The binder covers a mostly helical face of a DUF6876 domain-containing protein from Methylotenera sp. Aromatic and aliphatic side chains lie there among acidic ones, and a loop adds a tryptophan and a leucine.

The target sequence is: MTLQEDLKQFTGTEHWHPFWLGTMHYTDGVKHFANTAGAYWFLDIVGTEVAELQADNPFISVELTVKDMKANIKATDGNGNTLWTRYIEFTDCPDGVYSFYLIDKVFLLTSEY

The starting design, a minibinder of 79 residues, is: MSLKAFKHFMKLLVKRFLKAGNEKLIRLAVEKYEKSSEEEREILFNGILEYMKNYGITDKELEEVVKLAEKKAEEEDNQ

Predicted structure:
Amino acid sequence: MTLQEDLKQFTGTEHWHPFWLGTMHYTDGVKHFANTAGAYWFLDIVGTEVAELQADNPFISVELTVKDMKANIKATDGNGNTLWTRYIEFTDCPDGVYSFYLIDKVFLLTSEY
Amino acid sequence: MSLKAFKHFMKLLVKRFLKAGNEKLIRLAVEKYEKSSEEEREILFNGILEYMKNYGITDKELEEVVKLAEKKAEEEDNQ
């Protein structure tokens, strides 16, 4: 089972975990992703760079694309407009396309919506 | 810990253990600490220590960073 397939099993959350800066909360599914993929660096980036965009953007879609140990992060609004992007030179995160929402300062898997 | 020591602590954590240096993360953390009461500072600091364990950082490694941060703050005060 790929990590992407495993994440689809998270269809809701029992806990809202506070990010240590207090800028957002993240779901059980996001926590599972960060643990399994070794991707707490990704949470740090979202909590510092993307969470502040929520004030002007009630709905944010975040996509993490990983290929060959390189990654791209893309944040869009609900209309497909690009709000923010970042290239990551190296990650151990497994290859795949991982999709998230940031809604009401809650960072969640799209499957949890 | 003093604000100056906390700033050094965040810089050392980012440099030594996080994949990318992030001046914004450091700035936001320092700003939050600066505006916090003594009780809130303790909660934030301990929360950071617990969060860093997700990166696989040991208690011993964290203690060493804390000590170095306090030393750097002291050195800065003596200049």

The structures and all effects on binding are a prediction model's presumably reasonable guesses, and none has been measured.

At the outset, the binder's Met10, Leu25, Ala29, Ile48 and Tyr51 gather around target Trp20. Its Tyr51 and Tyr55 hydrogen-bond to target Asp44, and its Lys24 forms salt bridges with target Glu49 and Glu52. Each candidate is made from, and compared with, the best design so far, which we call the reference.

Should K19R/N54F be adopted, the target is predicted to be held more weakly. In the binder's loop, Arg19 only grazes target Phe90, as the lysine does, and brushes Asp92 too. On helix 3, Phe54 rests against target Tyr40 just as the asparagine does. The larger side chains gain little, and binder Tyr51 loses its packing with target Phe19, but neither substitution can be singled out.

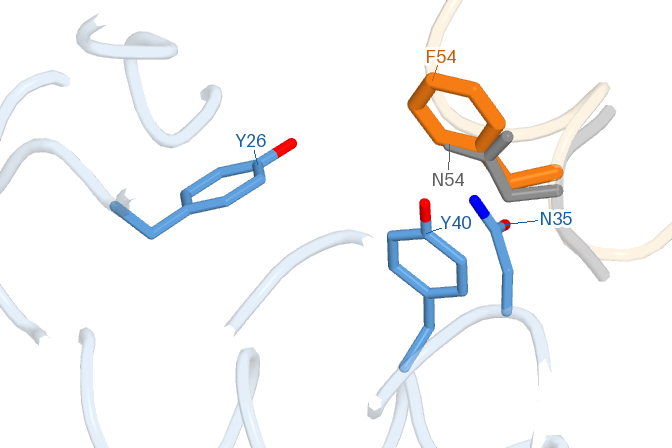
N54F is shown near target Tyr26, Asn35 and Tyr40, with the old side chain in gray, the new one in orange and target residues in blue. Only one of the repeated predictions is pictured each time, with dashes for its possible hydrogen bonds; the text counts only contacts that most of the models share.

The L25A/I48Y candidate is a worse predicted binder than the reference. Leu25, on helix 2, lies against target Trp20, Asp44 and Thr48, whereas alanine hardly reaches the surface. Tyr48 on helix 3 keeps the isoleucine's contact with Trp20. Elsewhere, binder Lys32 leaves target Leu21, and binder Tyr55 loses its hydrogen bond to the backbone of target Trp41. Lost bulk at position 25 is a plausible cause, though the tyrosine may contribute.

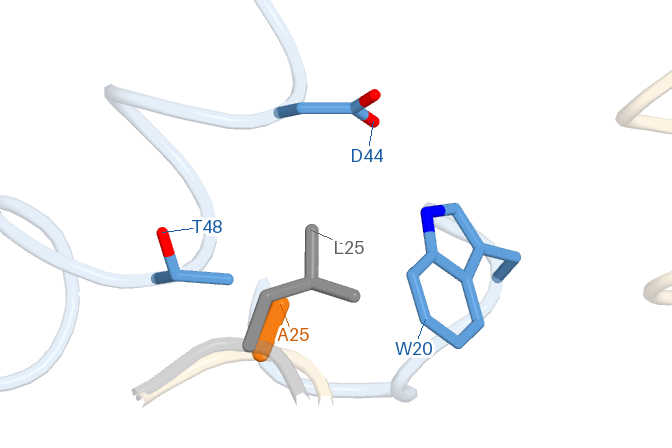
L25A is shown with target Trp20, Asp44 and Thr48.

With Y51N/Y55H, computed engagement of the target improves, and this candidate becomes the reference. On helix 3, Asn51 keeps contact with target Trp20 but gives up Phe19, Tyr40 and the hydrogen bond to Asp44. His55 still meets Tyr40 and bonds to Asp44, and it packs against target Trp41 in place of the tyrosine's backbone hydrogen bonds.

The binder's loop also engages: Ala20 meets target Ile45 and hydrogen-bonds through its backbone to target Arg86, while binder Asn22 bonds to target Glu49. Binder Leu25, however, slips off Asp44. Smaller side chains may let the binder settle differently, an effect we can assign only to the pair.

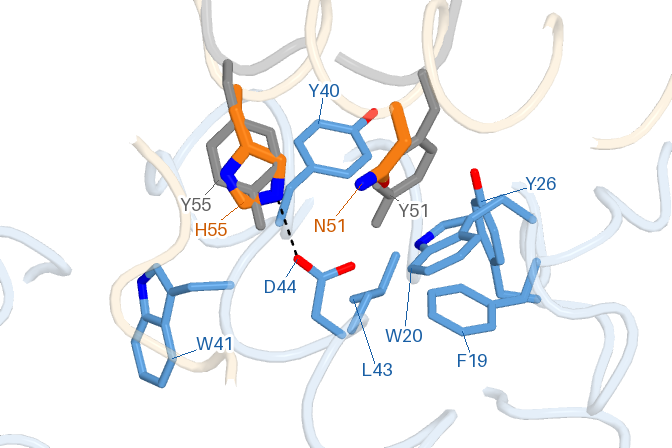
Y51N/Y55H is shown among target Phe19, Trp20, Tyr40, Trp41 and Asp44.

Should F17Y/V65A be added, the target is expected to be held more tightly, so both substitutions carry forward. Neither position 17 on helix 1 nor position 65 on helix 4 has a lasting contact with the target, before or after. The contacts do not explain this gain.

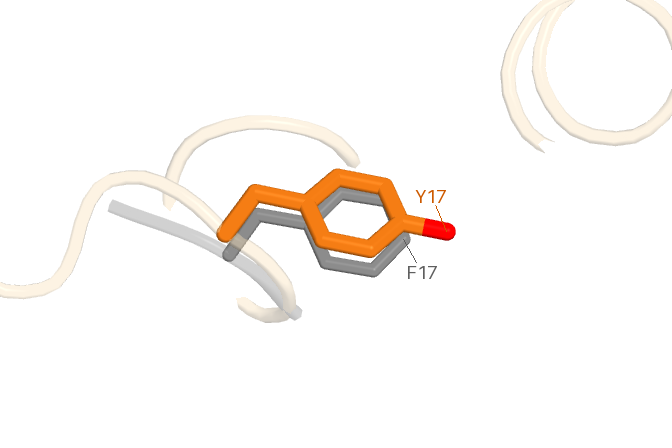
F17Y is shown with no target residue near enough to draw.

The N54D candidate is modelled as a far worse binder than the reference. Aspartate lies against target Tyr40 as asparagine does, and binder Asn51 even gains a hydrogen bond to target Trp20. Since the shape hardly changes, charge is the likely problem: a carboxylate may be costly to desolvate beside an aromatic ring on an already acidic face.

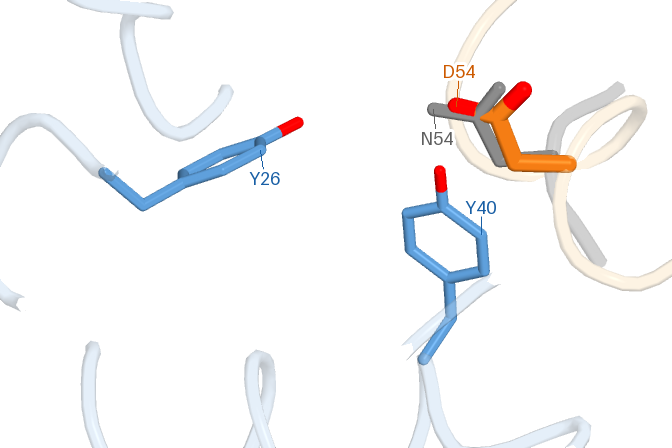
N54D is shown beside target Tyr26 and Tyr40.

The predicted effect of M10R/L44M is a large drop in engagement. Met10 on helix 1 packs against target Trp20, while arginine finds no stable partner on the target. Binder position 44, on helix 3, only skims the surface with either side chain. Stripping a hydrophobic neighbour from the indole seems the likelier cause, although the substitutions are not separated.

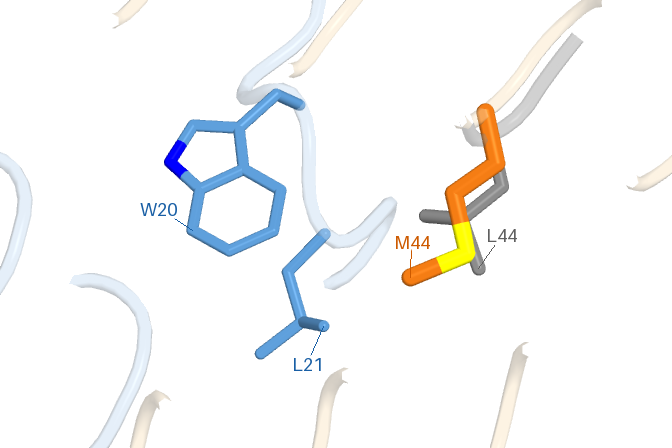
L44M is shown near target Trp20 and Leu21.

Should H55M be adopted, the modelled hold on the target weakens. Methionine still leans on target Tyr40, but it loses the histidine's packing with Trp41 and its hydrogen bond to Asp44. This site appears to suit a ring that can also donate a hydrogen bond, and methionine offers neither feature.

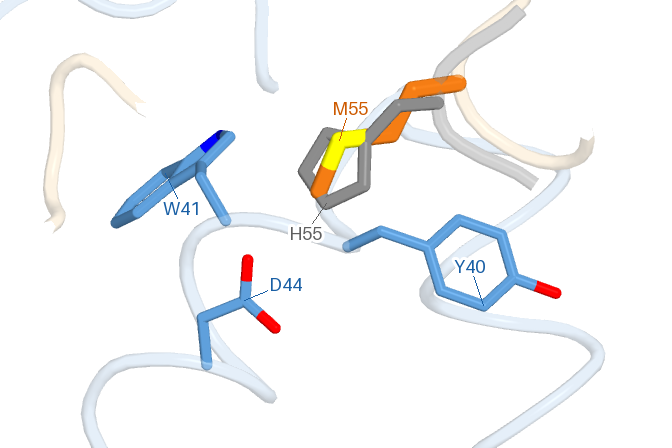
H55M is shown with target Tyr40, Trp41 and Asp44.

The L25M candidate is a better predicted binder than the reference and takes its place. Leu25 by now contacts target Trp20 and Thr48; methionine keeps those and reaches Asp44 again. Its longer, unbranched chain probably follows the surface between the target's loop and helix more easily.

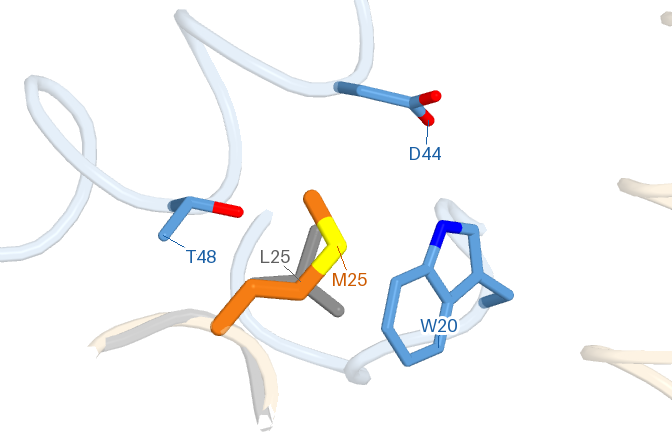
L25M is shown against target Trp20, Asp44 and Thr48.

With K32M, computed engagement falls below that of the reference. On helix 2, methionine keeps the lysine's contact with target Leu21 and adds Gly22. Yet binder Ala29 and Leu44 no longer pack against target Trp20, nor binder His55 against target Trp41. The local gain may come at the price of a poorer fit around the tryptophans.

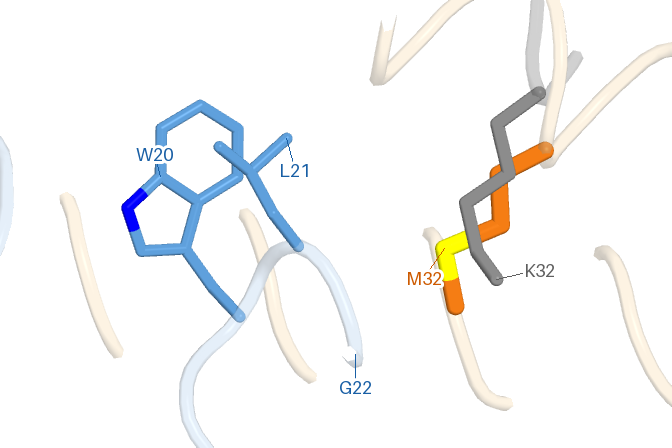
K32M is shown beside target Trp20, Leu21 and Gly22.

Should M25G be adopted, the target is predicted to be held far more weakly. Glycine loses target Asp44 and is left only grazing Trp20 and Thr48. Binder Asn22 also loses its bond to target Glu49, and binder Lys32 trades packing against target Leu21 for a hydrogen bond to its backbone. Removing the side chain probably leaves a cavity, and glycine may loosen helix 2 as well.

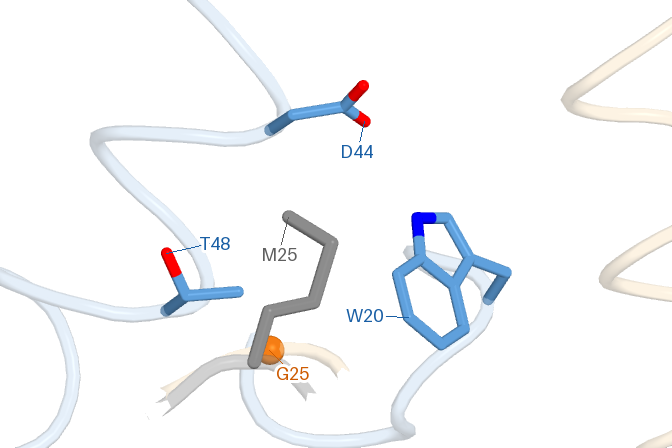
M25G is shown with target Trp20, Asp44 and Thr48.

The M10Q/M25F candidate is computed to bind far worse than the reference. Phe25 meets target Trp20, Asp44 and Thr48 as methionine does, but Gln10 loses hold of Trp20. This echoes the arginine at binder position 10 and suggests that polar groups serve poorly there. A rigid phenyl ring could also fit badly despite keeping the same neighbours.

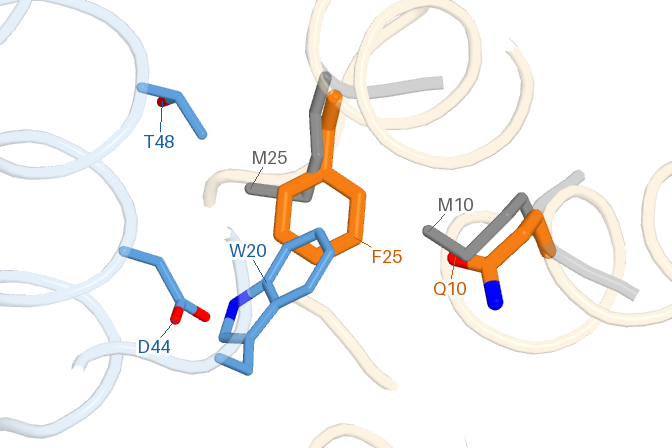
M10Q/M25F is shown around target Trp20, Asp44 and Thr48.

The expected effect of L18Y/L28G is sharply reduced engagement. In the binder's loop, Tyr18 packs against target Asp44, which the leucine merely brushes. On helix 2, Gly28 all but abandons the contact that Leu28 makes with target Leu21. Lost hydrophobic packing and a more flexible helix could account for the drop, though the tyrosine cannot be cleared.

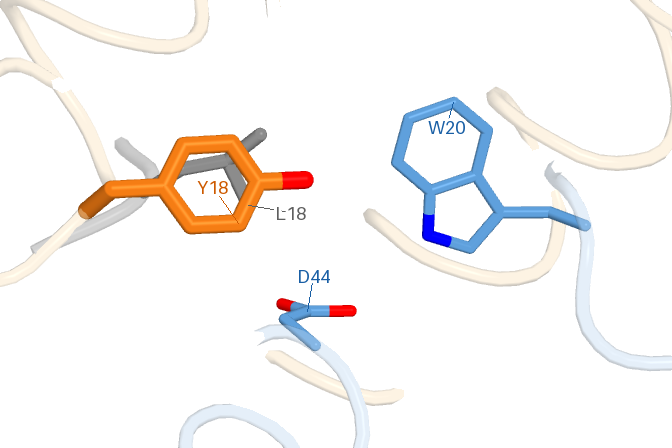
L18Y is shown near target Trp20 and Asp44.

Should A20F/N51V be adopted, the predicted hold on the target becomes much weaker. In the loop, Phe20 keeps the alanine's contacts with target Trp41 and Ile45 and adds Ile88, but the backbone hydrogen bond to Arg86 is gone. Val51 meets target Trp20 as asparagine does, while binder Met25 and Ala29 come away from that ring and binder Asn22 releases target Glu49. Bulk in the loop may be levering the binder out of place, with the valine's share unknown.

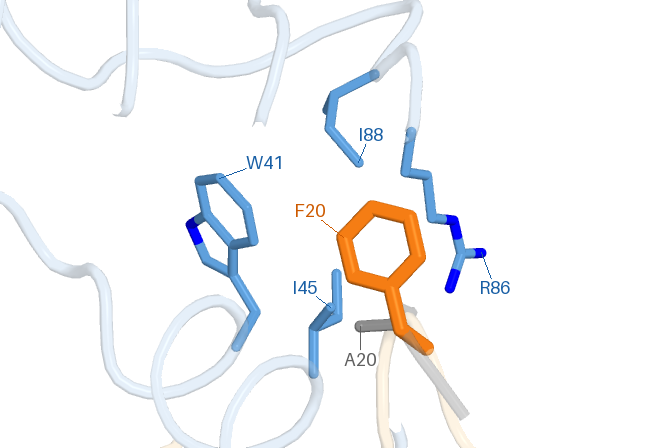
A20F is shown among target Trp41, Ile45, Arg86 and Ile88.

The A20M candidate is a worse predicted binder than the reference. Like phenylalanine, methionine reaches target Ile88 and forfeits the backbone bond to Arg86. Binder Ala29 and Leu44 lose their packing with target Trp20, and binder His55 with target Trp41. Here the substitution stands alone, which supports the idea that the loop needs a small residue to lie close.

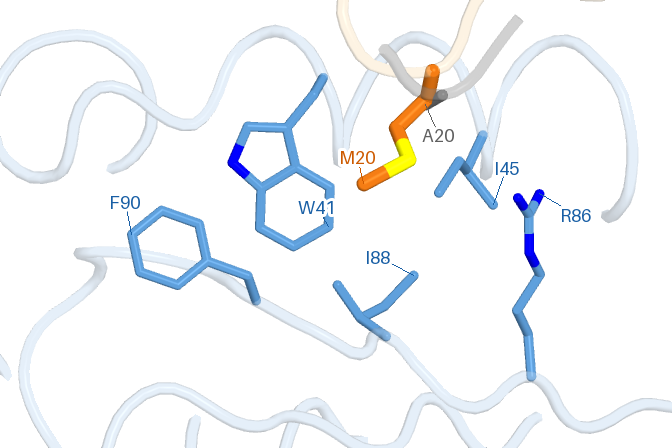
A20M is shown with target Trp41, Ile45, Arg86, Ile88 and Phe90.

With K19R/A20D, modelled engagement is greatly reduced. Arg19 keeps the lysine's packing against target Trp41 and adds a hydrogen bond to the backbone of Phe90. Binder Asp20 stays on target Ile45 but leaves Trp41, and a salt bridge replaces its backbone bond to target Arg86. Binder Ala29 and Leu44 again lose their packing with target Trp20. The new polar contacts apparently do not repay the lost packing or the cost of placing a charge beside a hydrophobic patch.

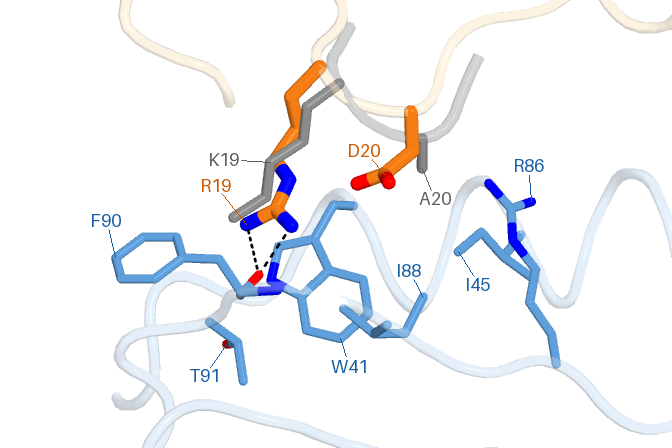
K19R/A20D is shown beside target Trp41, Ile45, Arg86 and Phe90.

Should M25L/L28N be adopted, the target is expected to be held far more weakly. Returning to Leu25 gives up target Asp44 and undoes an earlier gain. Asn28 still contacts target Leu21, but an amide is presumably a poorer partner for it than leucine, and binder Ala20 comes off target Ile45. Both substitutions may contribute.

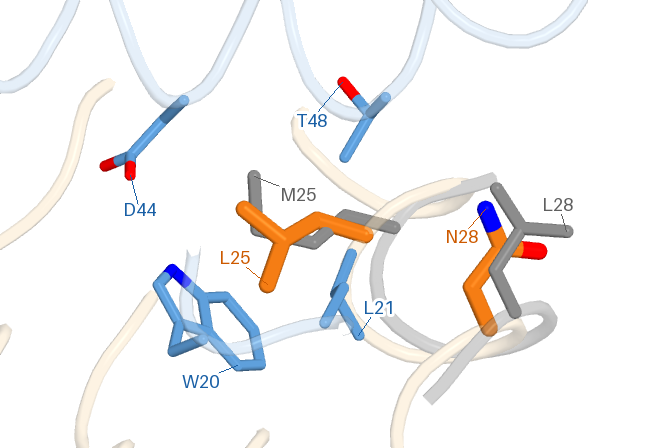
M25L/L28N is shown with target Trp20, Leu21, Asp44 and Thr48.

The best design overall carries F17Y/L25M/Y51N/Y55H/V65A. It is predicted to bind far better than the starting design, and its interface is modelled with confidence.

Its sequence is: MSLKAFKHFMKLLVKRYLKAGNEKMIRLAVEKYEKSSEEEREILFNGILENMKNHGITDKELEEAVKLAEKKAEEEDNQ

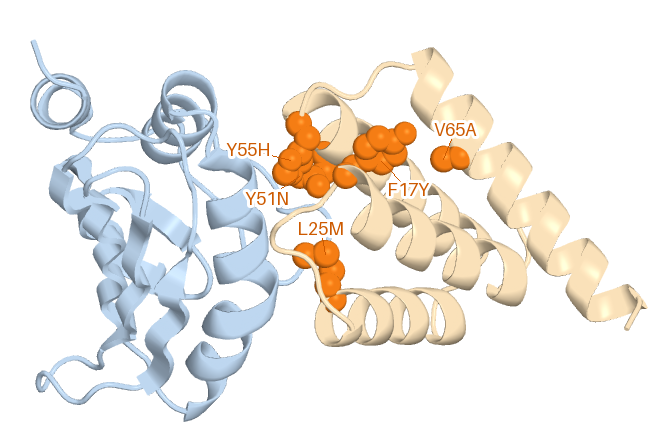
The whole final complex is shown with the target in pale blue, the binder in pale orange and the side chains that differ from the start as orange spheres.

The predictions favor a largely hydrophobic cradle for target Trp20 and Leu21. The binder's Met10, Met25, Ala29, Leu44, Ile48 and Asn51 surround the tryptophan, and its Leu28 and Lys32 cover the leucine. Methionine is the best side chain tried at position 25, where it also reaches target Asp44 and Thr48. On helix 3, the preference is for neutral Asn54 against target Tyr40 and for His55, introduced together with Asn51, which combines ring packing with a hydrogen bond to target Asp44. In the binder's loop, small Ala20 fits against target Trp41 and Ile45 with its backbone bonded to Arg86, while binder Asn22 and Lys24 supply polar partners for the target's glutamates. Binder Tyr17 and Ala65 are favored as a pair, for reasons the interface does not reveal.

The same predictions argue against glycine at binder position 25, a negative charge at 54, a larger residue at 20, and methionine at 32 or 55. Less certainly, because they come only in pairs, polar residues at 10, glycine or asparagine at 28 and aspartate at 20 are also best avoided. An added local contact is no predicted bargain when the packing around target Trp20 loosens with it.